Mutations in a minibinder against an alphaproteobacterial coiled-coil protein

The starting design was a 92-residue minibinder that rested its first and fourth helices against the target, a small coiled-coil domain protein from Alphaproteobacteria.

Target sequence: MLQLDKEQEAQFGLELATKRQEHADLDAAIHTLTQSQFADRMLVQRLKKRKLALKDRIVQLESFLLPDIIA

Starting design: SNEAIKQLIQAIQIVAGLPPFPTSKELGEAVDELAKTIDEFVNSPPSEELKKKALEAVRKVKEIFKKMEVAEIDRRVAVVLASLLEEEIEEN

This is the structural model for those sequences.
Amino acid sequence: MLQLDKEQEAQFGLELATKRQEHADLDAAIHTLTQSQFADRMLVQRLKKRKLALKDRIVQLESFLLPDIIA
Amino acid sequence: SNEAIKQLIQAIQIVAGLPPFPTSKELGEAVDELAKTIDEFVNSPPSEELKKKALEAVRKVKEIFKKMEVAEIDRRVAVVLASLLEEEIEEN
Repeated sequence: MLQLDKEQEAQFGLELATKRQEHADLDAAIHTLTQSQFADRMLVQRLKKRKLALKDRIVQLESFLLPDIIA
Repeated sequence: SNEAIKQLIQAIQIVAGLPPFPTSKELGEAVDELAKTIDEFVNSPPSEELKKKALEAVRKVKEIFKKMEVAEIDRRVAVVLASLLEEEIEEN
């Protein structure tokens, strides 16, 4: 059940677009750093955890804007 | 955490050393200043003045990355790392 007014829908839509871009940028950064062979393993792990958190927020925002059609 | 901050400045230094970035003297100088400021910040007792100085330094580097005439993907990689460092400094 998602009851959003038009202002909330616009705000979530903007956040969703922003989070999708951040996720893509972070994915590219992880790839670049991994290929450089100089990056600390713990740095890469930290960035991967941040990427997962972004994905979780993206899924949540999608559920707010695109109602679940499965039970 | 100070460890996350140290790791993120290293990430920025790595990226700034990869094409297309080494051609910018302005970027190199800003990153060197950031590294010195971060070293002072993490190795000193907590200080709002040092934190403000570190935030100013990372924001300068981020603005240089944003303005560079490089491929958008290279710019976005650099900016996201600078933004993560800024966030870590704010959280101390």

From binder helix 1, A4 lay against target R46, Q7 against M42 and L43, A11 against L33 and L43, and I14 against L33, F38 and A39. From binder helix 4, I73, R76, V77, V80 and L81 covered target D25, A28, A29, L33 and L47, while L84 packed against target R50 and E87 formed a salt bridge with it. All structures and binding outcomes here came from a predictive model, not from measurement.

1. A4L with I14V was predicted to make binding weaker. The mutant could not be placed reliably on the target. Leucine added bulk where binder A4 had met target R46, and valine shortened the side chain resting on target L33, F38 and A39. Either could have spoiled the fit.

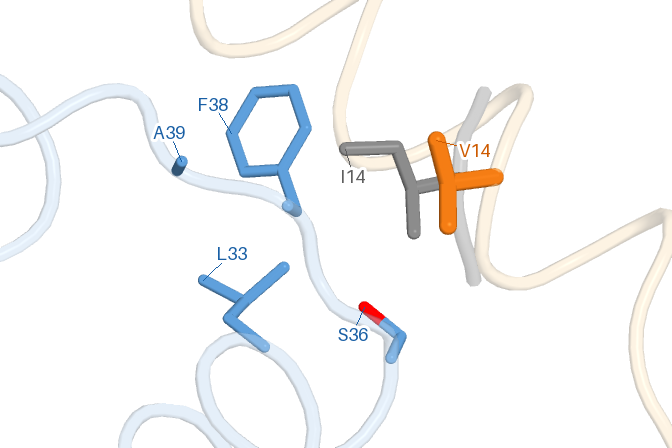
I14V near target L33, S36, F38 and A39, with the old side chain gray, the new one orange and target residues blue. Each close-up shows one of several predicted models, with close polar atoms joined by dashes; the text follows the consensus of the predictions, so the two can differ.

2. V15I, S44N and V80I made a mutant predicted to bind the target better. In binder helix 1, V15 had only grazed target L33, whereas I15 packed against T32 and L33. In helix 4, I80 kept the contact with target D25 and reached E22. Binder loop position 44 made no lasting contact in either form. The longer side chains plausibly filled spare room, though no mutation was isolated. This became the working design.

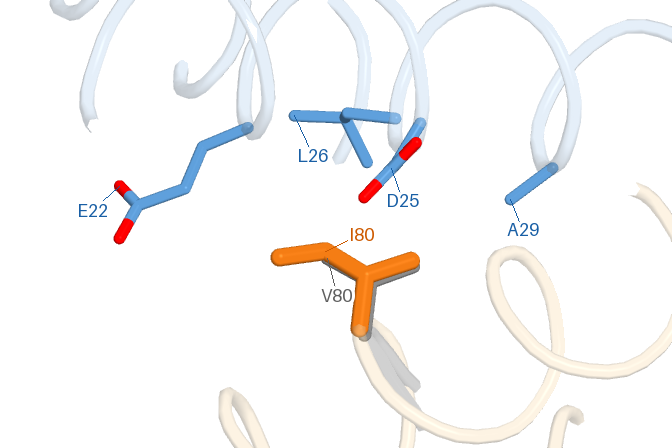
V80I beside target E22, D25, L26 and A29.

3. R76I with E87D, if tested, was expected to come out far behind the working design. No dependable complex emerged. Binder R76 had packed against target Q21 and formed a salt bridge with D25, which isoleucine could not do. Aspartate at 87 kept its charge but may have fallen short of target R50.

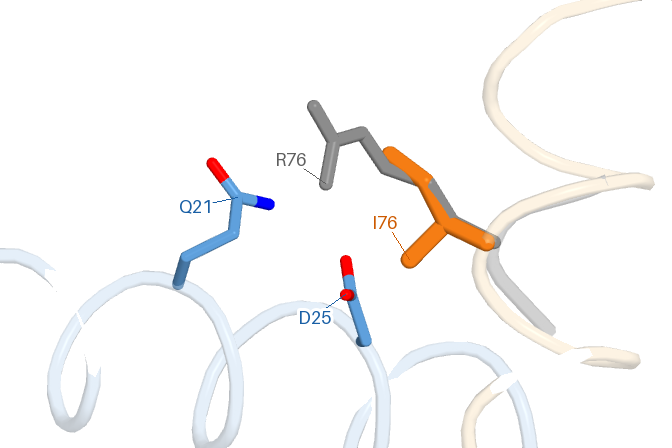
R76I, overlaid on the earlier pose, with target Q21 and D25.

4. According to the model, Q7L with R76H likely diminished binding greatly. The mutant's position was uncertain. Binder Q7 had packed against target L43 and R46 and hydrogen-bonded to R46, a bond unavailable to a leucine side chain. Histidine, shorter than arginine and mostly neutral, was probably a poor partner for target D25.

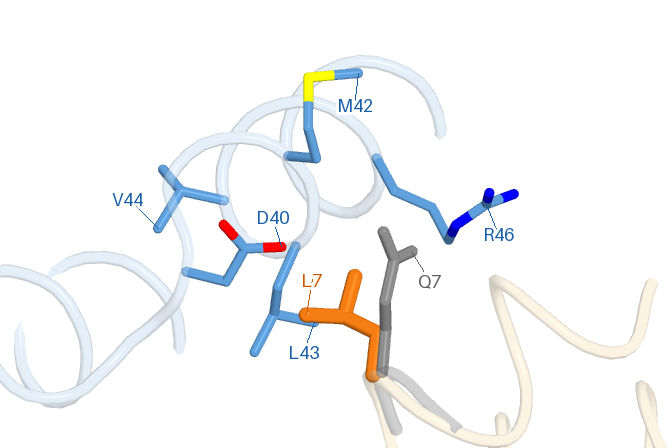
Q7L, overlaid on the earlier pose, near target M42, L43 and R46.

5. For I14L, L18I and L81K, the conclusion was that predicted binding deteriorated sharply. No reliable arrangement was found. The first two mutations altered branching beside the target's L33 to A39 stretch, where binder loop residue L18 had touched S36. The third put a charge where L81 had met target A29 and L47, a nonpolar site that plausibly disfavored it.

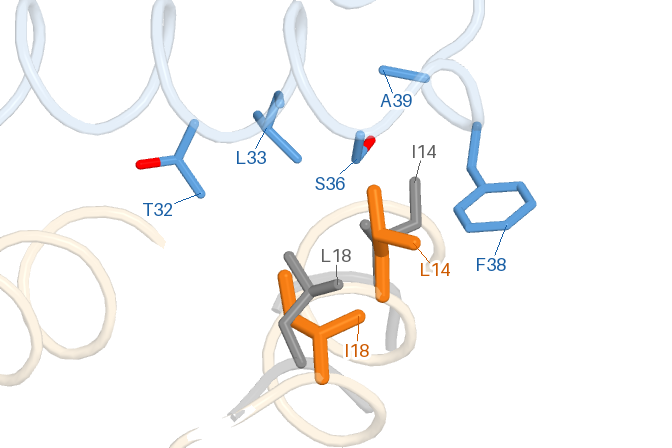
I14L and L18I, overlaid on the earlier pose, near target L33, S36, F38 and A39.

6. With Q7R, I73V and I80Q in place, the target was predicted to be engaged far worse than by the working design. The complex was poorly defined. Arginine at 7 may have been repelled by target R46. Valine offered less surface to target A28, and glutamine replaced the nonpolar side chain lying against target E22 and D25.

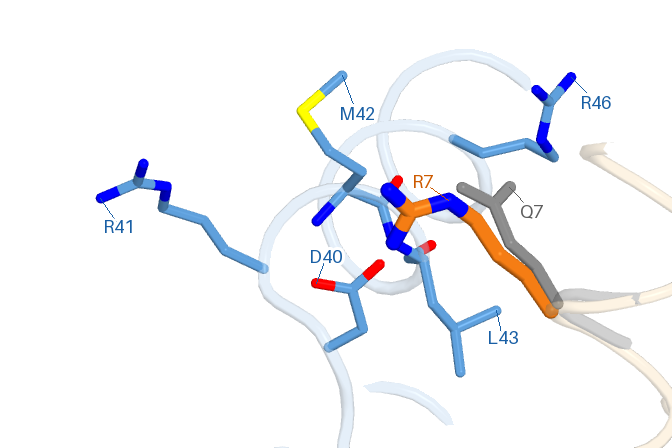
Q7R, overlaid on the earlier pose, near target M42, L43 and R46.

7. E3Y, A4V and L18F made computed binding much weaker. The model gave no trustworthy placement. Binder E3 had brushed target R46, A4 had packed against it, and L18 had rested on target S36. All three side chains grew, so crowding was a possible cause.

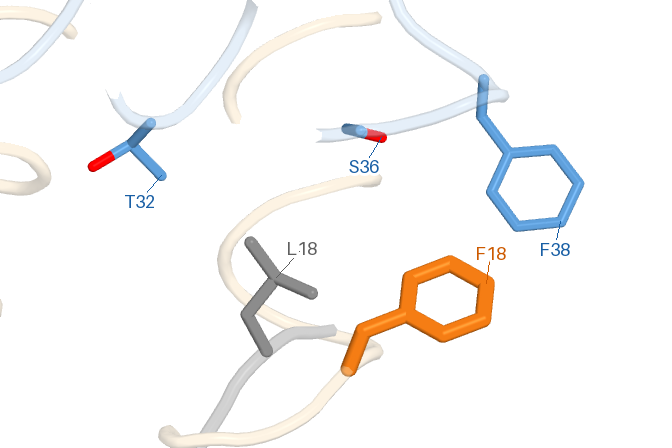
L18F near target T32, S36 and F38.

8. S1W with I14Y gave a mutant expected to bind the target far worse. Binder S1 had skimmed target R46, but tryptophan found no steady partner. Y14 hydrogen-bonded to target S36, including its backbone, and packed against S36 and F38, but no longer against L33 or A39. Binder I15, R76 and L81 also lost target T32, Q21 and A29, respectively. The new hydrogen bonds apparently did not repay the lost packing.

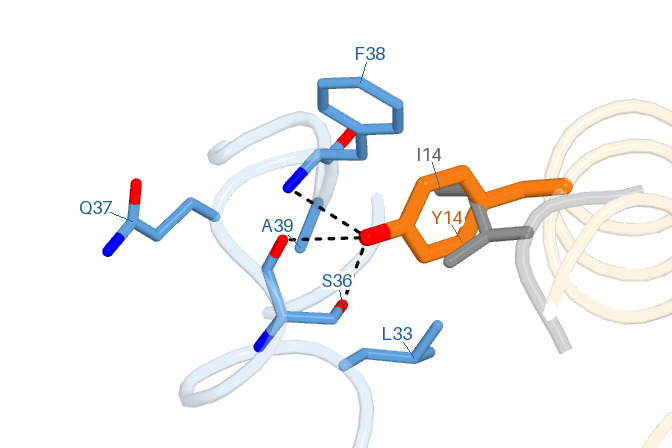
I14Y among target L33, S36, F38 and A39.

9. I14D with E87Q was forecast to trail the working design by a wide margin. Its placement was unreliable. Aspartate brought a charge to the nonpolar patch of target L33, F38 and A39, while glutamine removed the charge that had paired with target R50. Both were plausible liabilities.

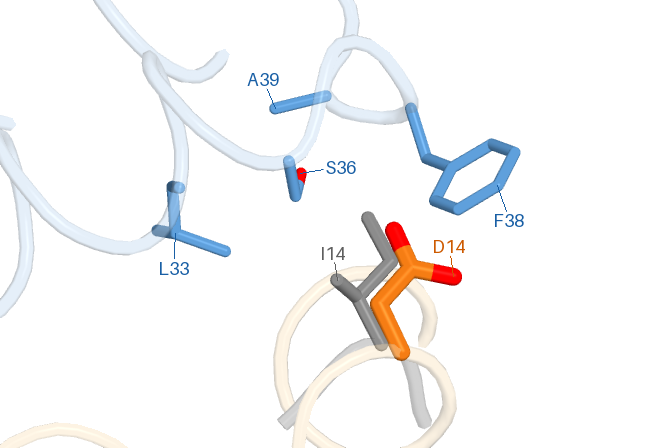
I14D, overlaid on the earlier pose, with target L33, S36, F38 and A39.

10. The model suggested that L8Q, R76K and L81H greatly diminished binding. It settled on no credible complex. Binder L8 had grazed target L47 and L81 had packed against it, and both became more polar. Lysine kept the charge facing target D25 but lacked arginine's reach and forked hydrogen-bonding group. Its own effect could not be separated.

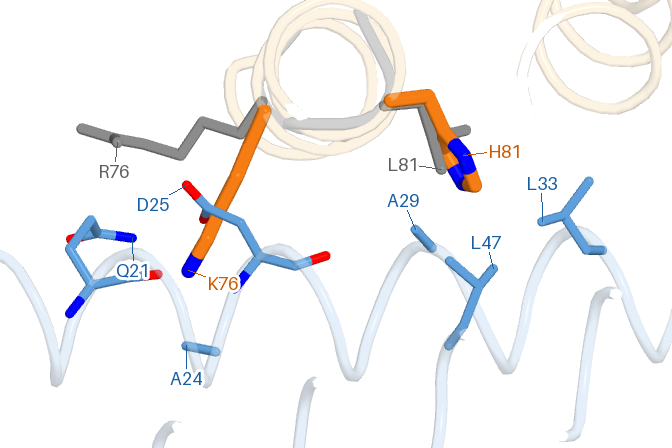
R76K and L81H, overlaid on the earlier pose, near target Q21, D25, A29 and L47.

11. The verdict on I9K with T23D was that predicted binding improved. Neither position, in binder helix 1 and a loop respectively, touched the target steadily before or after, so contacts did not explain the gain. Both mutations were carried into the working design.

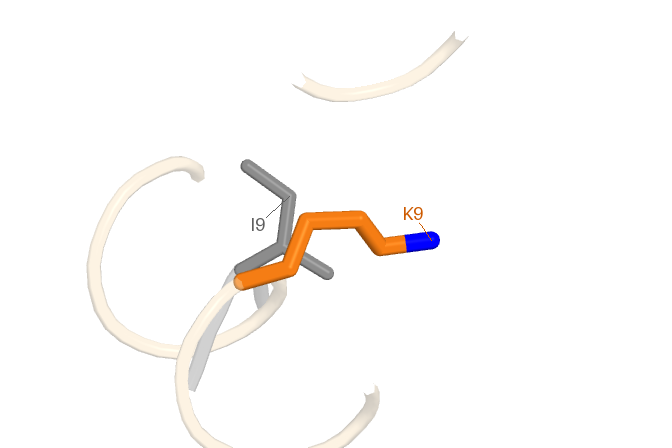
I9K, with no target residue near enough to be drawn.

12. With T37V and I73K in place, the modelled target was engaged about as well as by the working design. Position 37, in binder helix 2, stayed clear of the target. Lysine gave up the contact of I73 with target A28, suggesting that it was dispensable. The working design was unchanged.

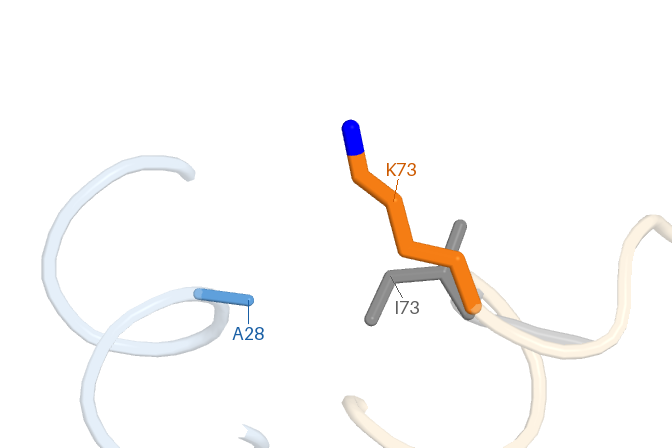
I73K beside target A28.

13. I12V with I73K was predicted to make binding stronger. Position 12, in binder helix 1, had no steady target contact either way. K73 again left target A28, while binder E88 gained a salt bridge with target R50. Comparison with mutant 12 suggested that I12V, or keeping T37, mattered indirectly. This became the working design.

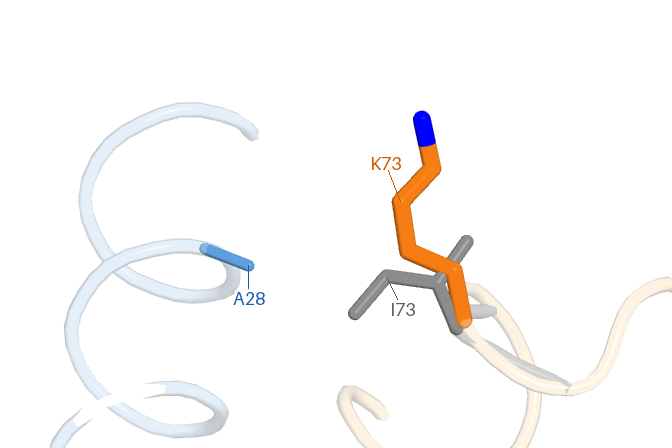
I73K and the neighboring target A28.

14. Q7I with R76Q was computed to make the design bind far worse. I7 packed against target M42 and R46 without the hydrogen bond, and Q76 lost the salt bridge, only brushing target D25, A28 and A29. The binder shifted: its E3 and K6 met target M42 and its Q10 met A39, while its A4, A11 and I15 lost target R46, L43 and T32, respectively. The lost polar bonds may have held the helices in register.

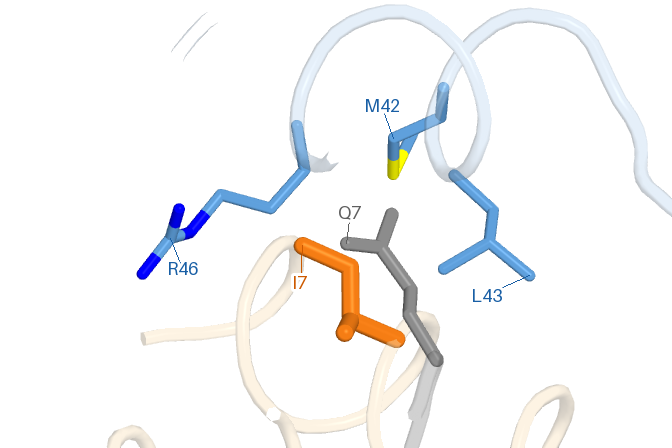
Q7I near target M42, L43 and R46.

15. R76Y with E88Y was expected to finish far behind the working design in a test. No convincing complex formed. Neutral tyrosines could not keep the salt bridges from binder R76 to target D25 and from binder E88 to target R50.

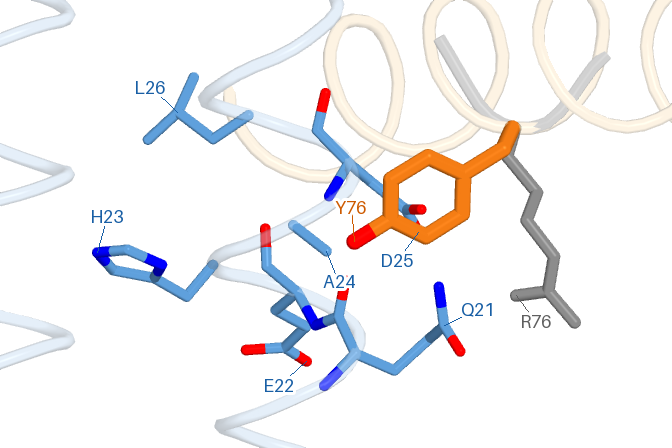
R76Y, overlaid on the earlier pose, near target Q21, E22 and D25.

16. By the model's account, R76Y with E88A likely diminished binding severely. Placement was again uncertain. The small alanine fared like tyrosine, which argued against bulk at 88 as the sole cause and pointed to R76Y, the lost charge facing target R50, or both.

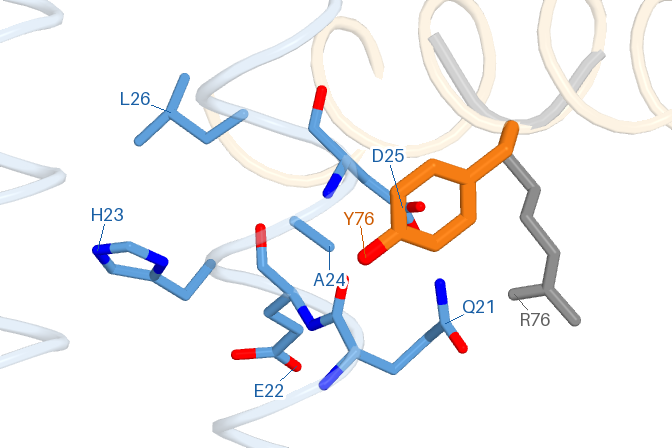
R76Y, overlaid on the earlier pose, with target Q21, A24 and D25.

The best design was mutant 13, carrying I9K, I12V, V15I, T23D, S44N, I73K and V80I. It was predicted to bind far better than the start, with a confidently modelled interface.

Final design: SNEAIKQLKQAVQIIAGLPPFPDSKELGEAVDELAKTIDEFVNNPPSEELKKKALEAVRKVKEIFKKMEVAEKDRRVAVILASLLEEEIEEN

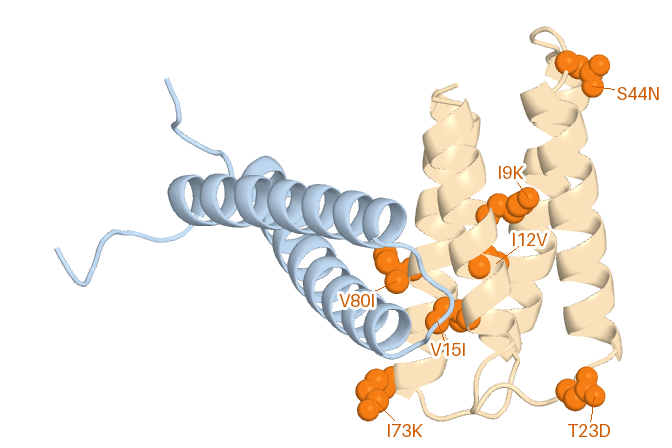
The final complex, with the target pale blue, the binder pale orange and side chains differing from the start as orange spheres.

The predictions favored a nonpolar center flanked by polar anchors. At the center, binder I14 and I15 covered target T32, L33, F38 and A39, with A11 on target L43 and L18 on S36. Binder V77, I80, L81 and L84 lay along the target helix from E22 to L33, with L81 also reaching L47. The anchors were binder R76 facing target D25, Q7 hydrogen-bonding to target R46 beside the small A4, and the acidic E87 and E88 facing target R50. Binder position 73 tolerated lysine.

The predictions argued against replacing I14, Q7 or R76, even with similar residues, and against enlarging A4, making L81 polar, shortening E87 or neutralizing either acid. Because mutations always came in groups, these cautions were inferences, best supported at binder positions 7, 14 and 76, where varied replacements all accompanied weaker predicted binding.